Engineer: The site mixes exposed hydrophobic side chains with charges of both signs, across a stretch of helix and a set of strands. How does an antibody Fv cover the greasy parts without stranding a charge?

The target is an RCK N-terminal domain-containing protein from Dyadobacter, possibly just one domain of it: MALLIGTVLRMMVKDTTSPKIKRLIIVGQSEDSLTLASVYINTELNMMVHYNLDLQCQQVELAAHSRSYLDHASFVDCSKLKIIDRDELYAIIQNRPEVIIGRIDQQDFEIIKRQITCSPTIKGKIKKRYGFYD

The starting Fv is: VH: EVQLVESGGGVVQPGRSLRLSCAASGFTFSDYGMHWVRQAPGRGLEWVAVIDGYGDIIHYVDSVKGRFTISRDNSKNTLYLQMNSLRAEDTAVYFCASTKLTDDGLEEYWGQGTLVTVSS VL: DIQMTQSPSSLSASVGDRVTITCRASQSVSFFLNWYQQKPGKAPNLLIFAASSLYSGVPSRFSGSGSGTEFTLTISSLQPEDFAAYYCLQELSTPATFGQGTRLEIK

Analyst: Every structure and binding outcome here comes from computation, not experiment. H: and L: mark the binder's heavy and light chains, each numbered sequentially, and unprefixed residues are the target's. The strands offer M12, V13, P19 and I21 beside basic R10 and K14. The helical side runs from E88 to E98, with R96 in a short loop. The starting design spans both and is our first incumbent.

Engineer: What happens with H:G105Y in CDR-H3, plus L:E91Q and L:T94L in CDR-L3?

Analyst: That mutant is predicted to diminish binding. At L:91, the salt bridge to R96 becomes a neutral hydrogen bond. L:L94 gives up threonine's hydrogen bond to Q94 and lies against A91, Q94 and N95, while H:Y105 only grazes I21, as glycine did. R96 also loses contacts with H:T99 and H:L106. Poorer pairing of R96 may be the cost, but the mutations aren't separated.

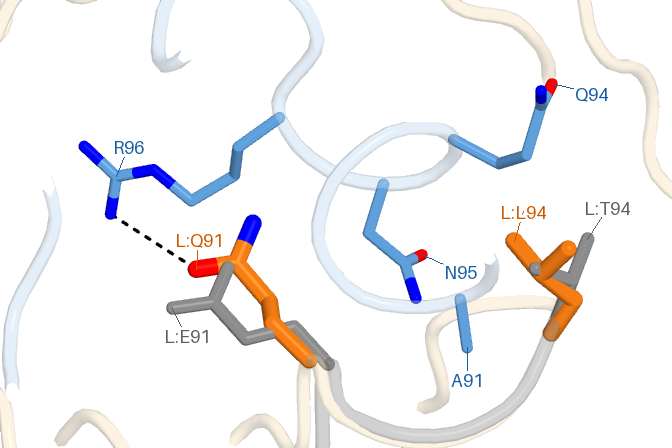
L:E91Q and L:T94L beside A91, Q94, N95 and R96, with old side chains gray, new ones orange and target residues blue. In every panel, a dashed line is a polar contact in that particular model; the text follows the consensus of the predictions, so the two can differ.

Engineer: And L:F31G, in CDR-L1?

Analyst: It is predicted to diminish binding. The phenyl ring covers M12, V13, K14 and P19, whereas glycine just brushes K14. That probably leaves a largely nonpolar patch exposed.

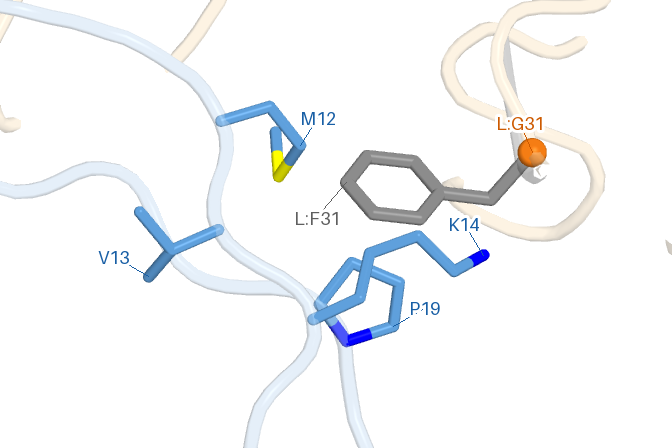
L:F31G with target residues M12, V13, K14 and P19.

Engineer: How does L:L92V fare in CDR-L3?

Analyst: The prediction is diminished binding. Leucine rests against E88 and I92 on the helix, but valine keeps only E88. Being a carbon shorter, it apparently can't reach its hydrophobic partner, and a new contact between H:T99 and R96 doesn't compensate.

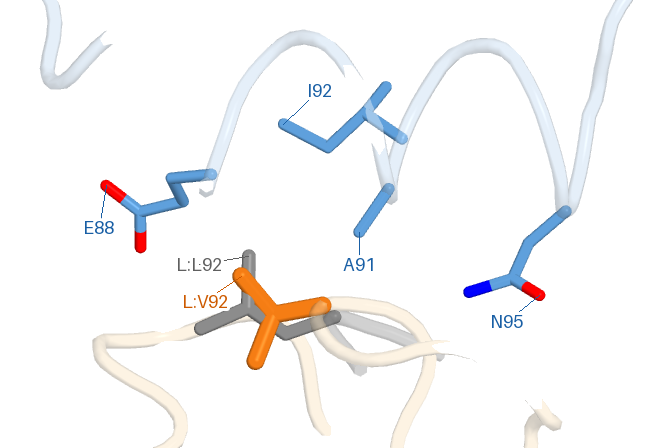
L:L92V near E88, A91, I92 and N95.

Engineer: What about L:S30L, in CDR-L1?

Analyst: This is predicted to diminish binding. Serine has no consistent contact, and leucine merely skims E88, although L:L92 gains a backbone hydrogen bond to N95. The contacts don't explain the loss; perhaps a greasy side chain is unwelcome beside a carboxylate.

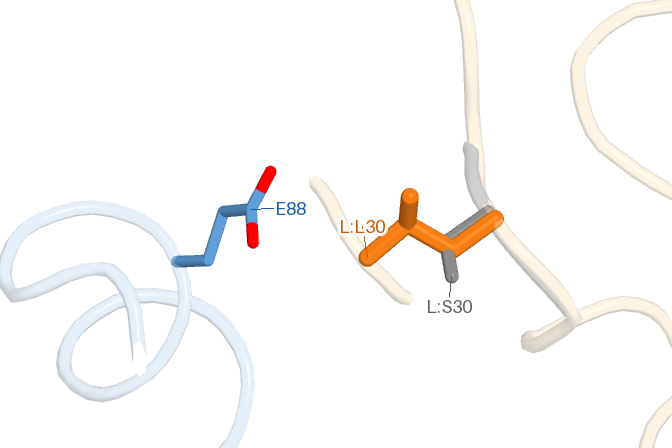
L:S30L next to target E88.

Engineer: Take H:D52I, in CDR-H2.

Analyst: It is predicted to diminish binding sharply. Aspartate sits against P97, and with isoleucine no reliable complex emerges. A hydrophobe might seem to suit proline, but the branched side chain may crowd the site or disturb its own loop.

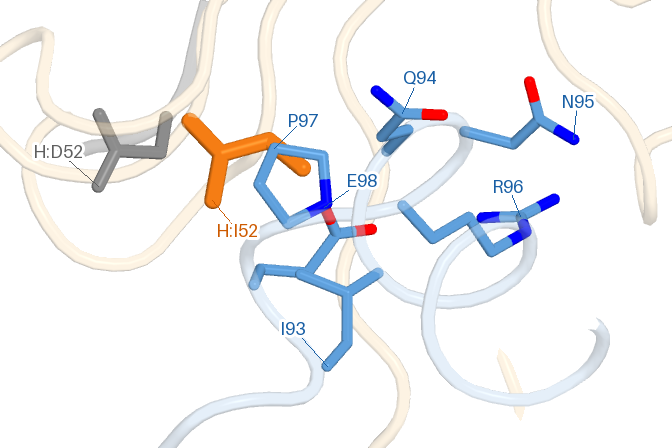
H:D52I laid onto the earlier design's pose, with target residues I93 through E98.

Engineer: What does H:G33I do in CDR-H1?

Analyst: Binding is predicted to diminish greatly. Glycine makes glancing contact with E98, and the isoleucine mutant has no dependable pose to inspect. My inference is that a rigid, nonpolar branch is a poor match for this polar spot.

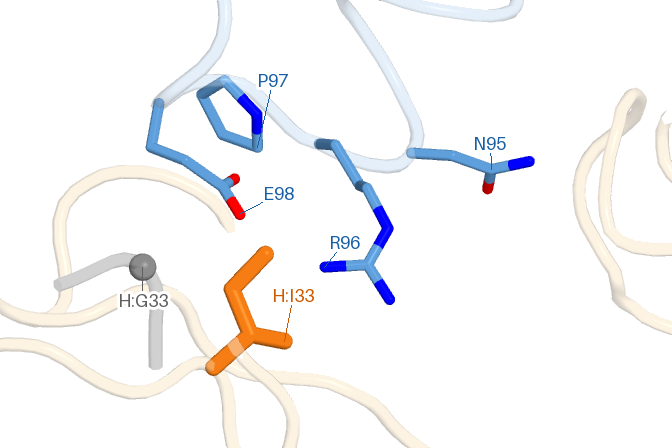
H:G33I beside N95, R96, P97 and E98.

Engineer: Suppose we combine H:V50Y in CDR-H2, H:T99H in CDR-H3 and L:L92K.

Analyst: Together they are predicted to diminish binding severely. In the incumbent, H:V50 touches P97, H:T99 hydrogen bonds to R96 and E98, and L:L92 meets E88 and I92. The mutant can't be placed with confidence. Two added rings and a new charge could each be responsible.

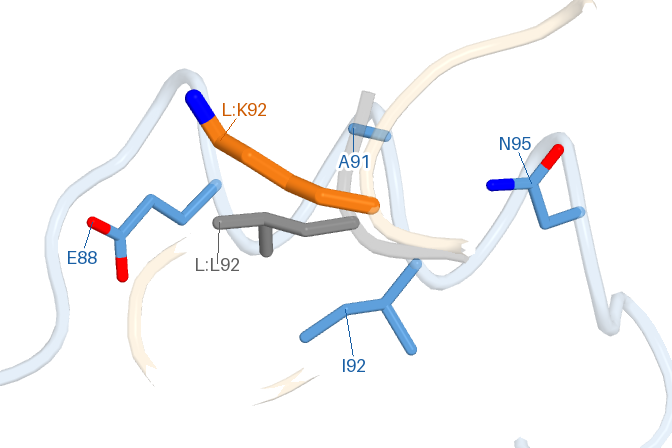
L:L92K with E88, A91, I92 and N95.

Engineer: And H:L101Q and H:G105Y in CDR-H3, with L:T94W?

Analyst: This set is predicted to diminish binding steeply, leaving no trustworthy pose. H:L101 normally nestles against M11, M12 and I21, its backbone bonded to R10, and polar glutamine seems ill suited there. But H:G105 near I21 and L:T94, which bonds to Q94, both become bulky aromatics, so the blame is unresolved.

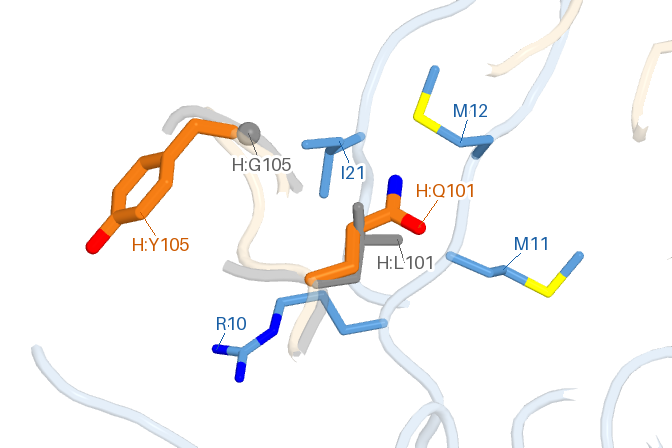
H:L101Q and H:G105Y laid onto the earlier design's pose, with R10, M11, M12 and I21.

Engineer: Back in CDR-L1, what of L:F31Y?

Analyst: Tyrosine is predicted to diminish binding. It retains phenylalanine's contacts with M12, V13, K14 and P19 and adds hydrogen bonds to the backbone of M12 and K14, so contacts alone don't account for it. Possibly those bonds fail to repay the cost of stripping water from the hydroxyl.

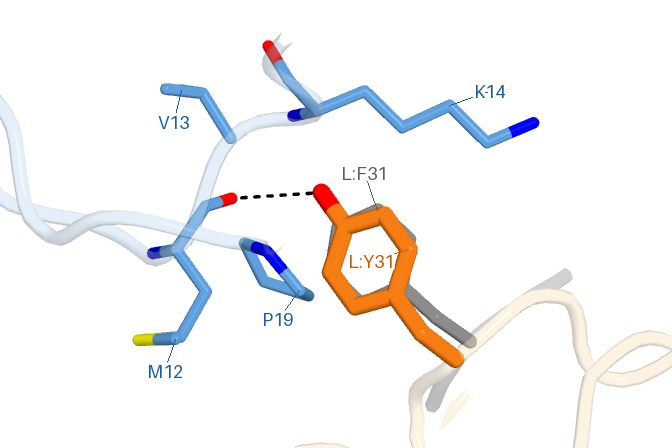
L:F31Y against M12, V13, K14 and P19.

Engineer: What follows from L:E91R?

Analyst: The reversal is predicted to diminish binding drastically. Glutamate forms a salt bridge with R96 and a backbone hydrogen bond to N95, while arginine yields no credible pose. Repulsion from R96 is a plausible cause, as is the added length.

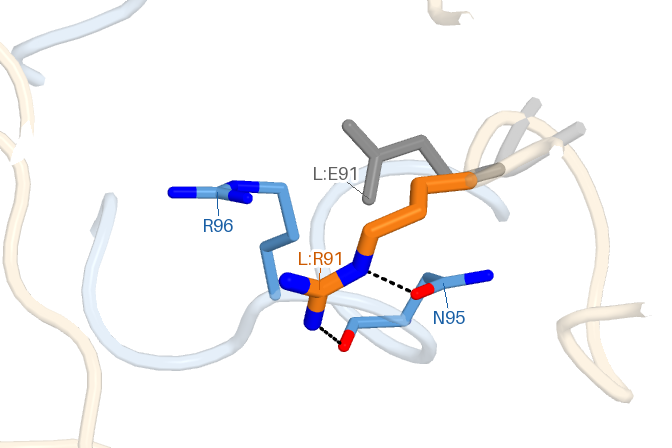
L:E91R beside N95 and R96.

Engineer: How about L:A50Q, in CDR-L2?

Analyst: It is predicted to diminish binding. Alanine fits against M12 and P19. Glutamine keeps M12 and gains a backbone hydrogen bond to K14, but loses P19. Elsewhere, H:T99 replaces H:L106 in leaning on R96. A small nonpolar group seems to fit this patch better.

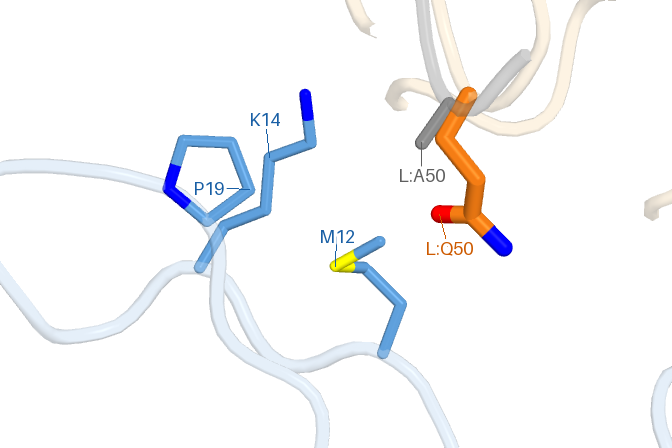
L:A50Q with M12, K14 and P19.

Engineer: What does H:L106I do in CDR-H3?

Analyst: It is predicted to boost binding, and becomes the incumbent. Leucine lies against R96, whereas isoleucine hardly reaches it. H:L101 moves into contact with R96, and H:T99 loses its hydrogen bond there. The loop may settle more comfortably, but the contacts offer no clear explanation.

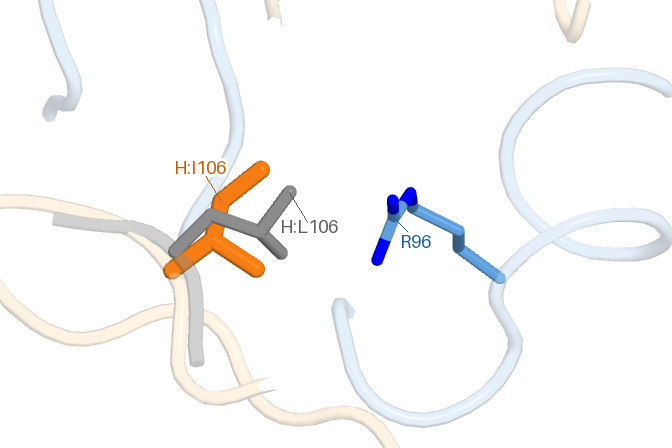
H:L106I near target R96.

Engineer: On that background, what about H:G33R, with L:F32H in CDR-L1 and L:T94I?

Analyst: The trio is predicted to boost binding, and carries forward as the incumbent. Where glycine grazed E98, H:R33 forms a salt bridge to it, hydrogen bonds to N95 and lies along R96 despite their like charges. L:H32 keeps phenylalanine's I92 contact and adds a hydrogen bond to E88. L:I94 trades the Q94 hydrogen bond for packing against N95.

The pose shifts too. L:S30 now bonds to E88, H:V50 and H:D52 leave P97, H:H59 stops resting on Q94, and H:D52 comes near the like charge of E98. Pairing both target glutamates plausibly helps, though no mutation can be credited alone. Given H:G33I, position H:33 may accept size if the side chain is flexible and polar.

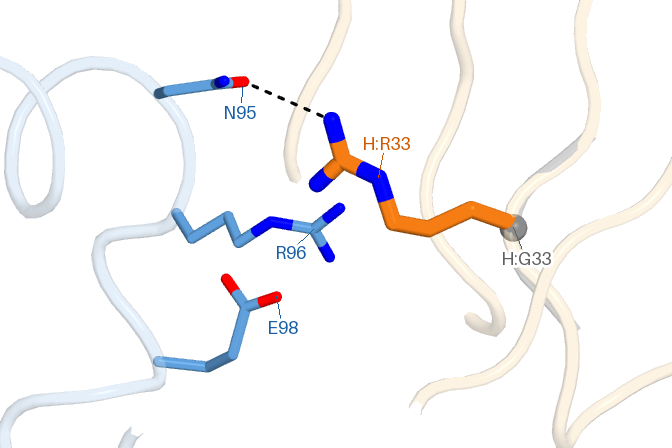
H:G33R with N95, R96 and E98, the old binder laid onto the new pose.

Engineer: What if H:I57L in CDR-H2 accompanies the reversions H:I106L and L:I94T?

Analyst: The combination is predicted to diminish binding. Either residue at H:57 contacts P97, and neither at H:106 holds a steady contact now. Threonine at L:94 only skims N95, where isoleucine sat snugly. That is the visible loss, but the other mutations may contribute.

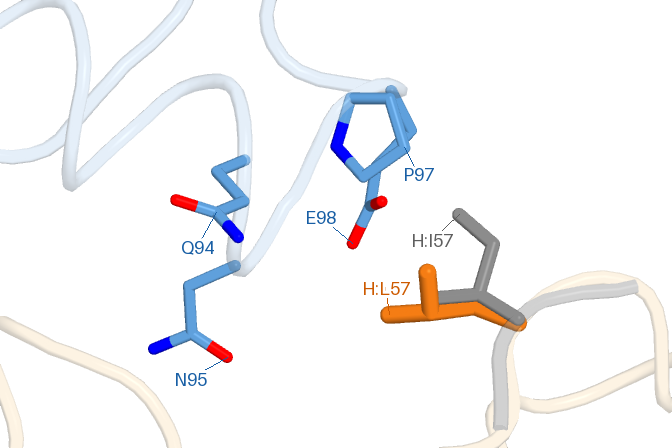
H:I57L near Q94, N95, P97 and E98.

Engineer: And H:V50F?

Analyst: Phenylalanine is predicted to diminish binding. Valine has no lasting contact in this pose, and the ring scarcely meets N95. Meanwhile H:L101 loses I21 and L:L92 loses I92, although H:D52 escapes E98. The bulk may nudge the Fv off those hydrophobic contacts.

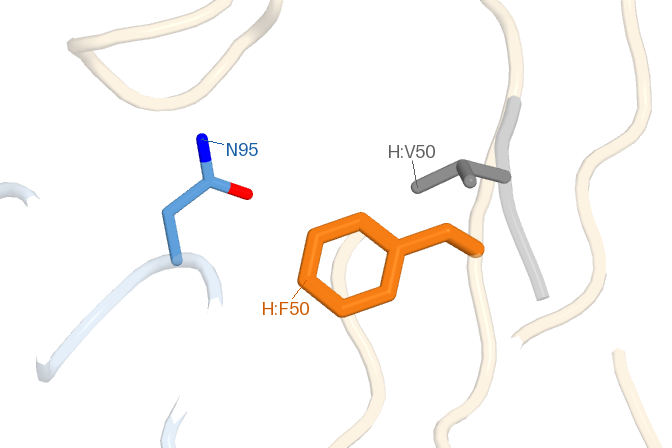
H:V50F beside target N95.

Engineer: Which design comes out best overall?

Analyst: The one carrying H:G33R, H:L106I, L:F32H and L:T94I. It is predicted to boost binding over the start, with moderate confidence in the interface.

Its sequence is: VH: EVQLVESGGGVVQPGRSLRLSCAASGFTFSDYRMHWVRQAPGRGLEWVAVIDGYGDIIHYVDSVKGRFTISRDNSKNTLYLQMNSLRAEDTAVYFCASTKLTDDGIEEYWGQGTLVTVSS VL: DIQMTQSPSSLSASVGDRVTITCRASQSVSFHLNWYQQKPGKAPNLLIFAASSLYSGVPSRFSGSGSGTEFTLTISSLQPEDFAAYYCLQELSIPATFGQGTRLEIK

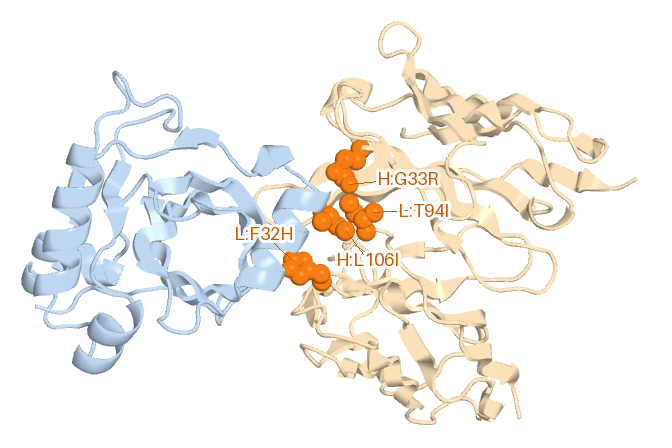
The final complex, target pale blue and binder pale orange, with side chains that differ from the start as orange spheres.

Engineer: So what does this target want from a binder?

Analyst: On the strands, the predictions favor phenylalanine at L:31 over M12, V13 and K14, and a small L:A50 against P19. The best design also keeps H:L101 on I21 and R96, and H:D103 paired with R10.

On the helical side, they favor leucine's reach at L:92 toward I92, and retaining L:E91, whose backbone bond to N95 persists although its salt bridge does not. They also favor, as a group, H:R33 facing E98, L:H32 joining L:S30 at E88, and L:I94 against N95. Isoleucine is preferred at H:106, for unclear reasons.

They argue against shrinking L:F31 or L:L92, enlarging H:V50, placing arginine at L:91, or putting branched hydrophobes at H:33, H:52 or L:30. Extra hydrogen bonds at L:31 or L:50 bring no predicted benefit, so keep those positions nonpolar and offer polar partners to the helical side's glutamates.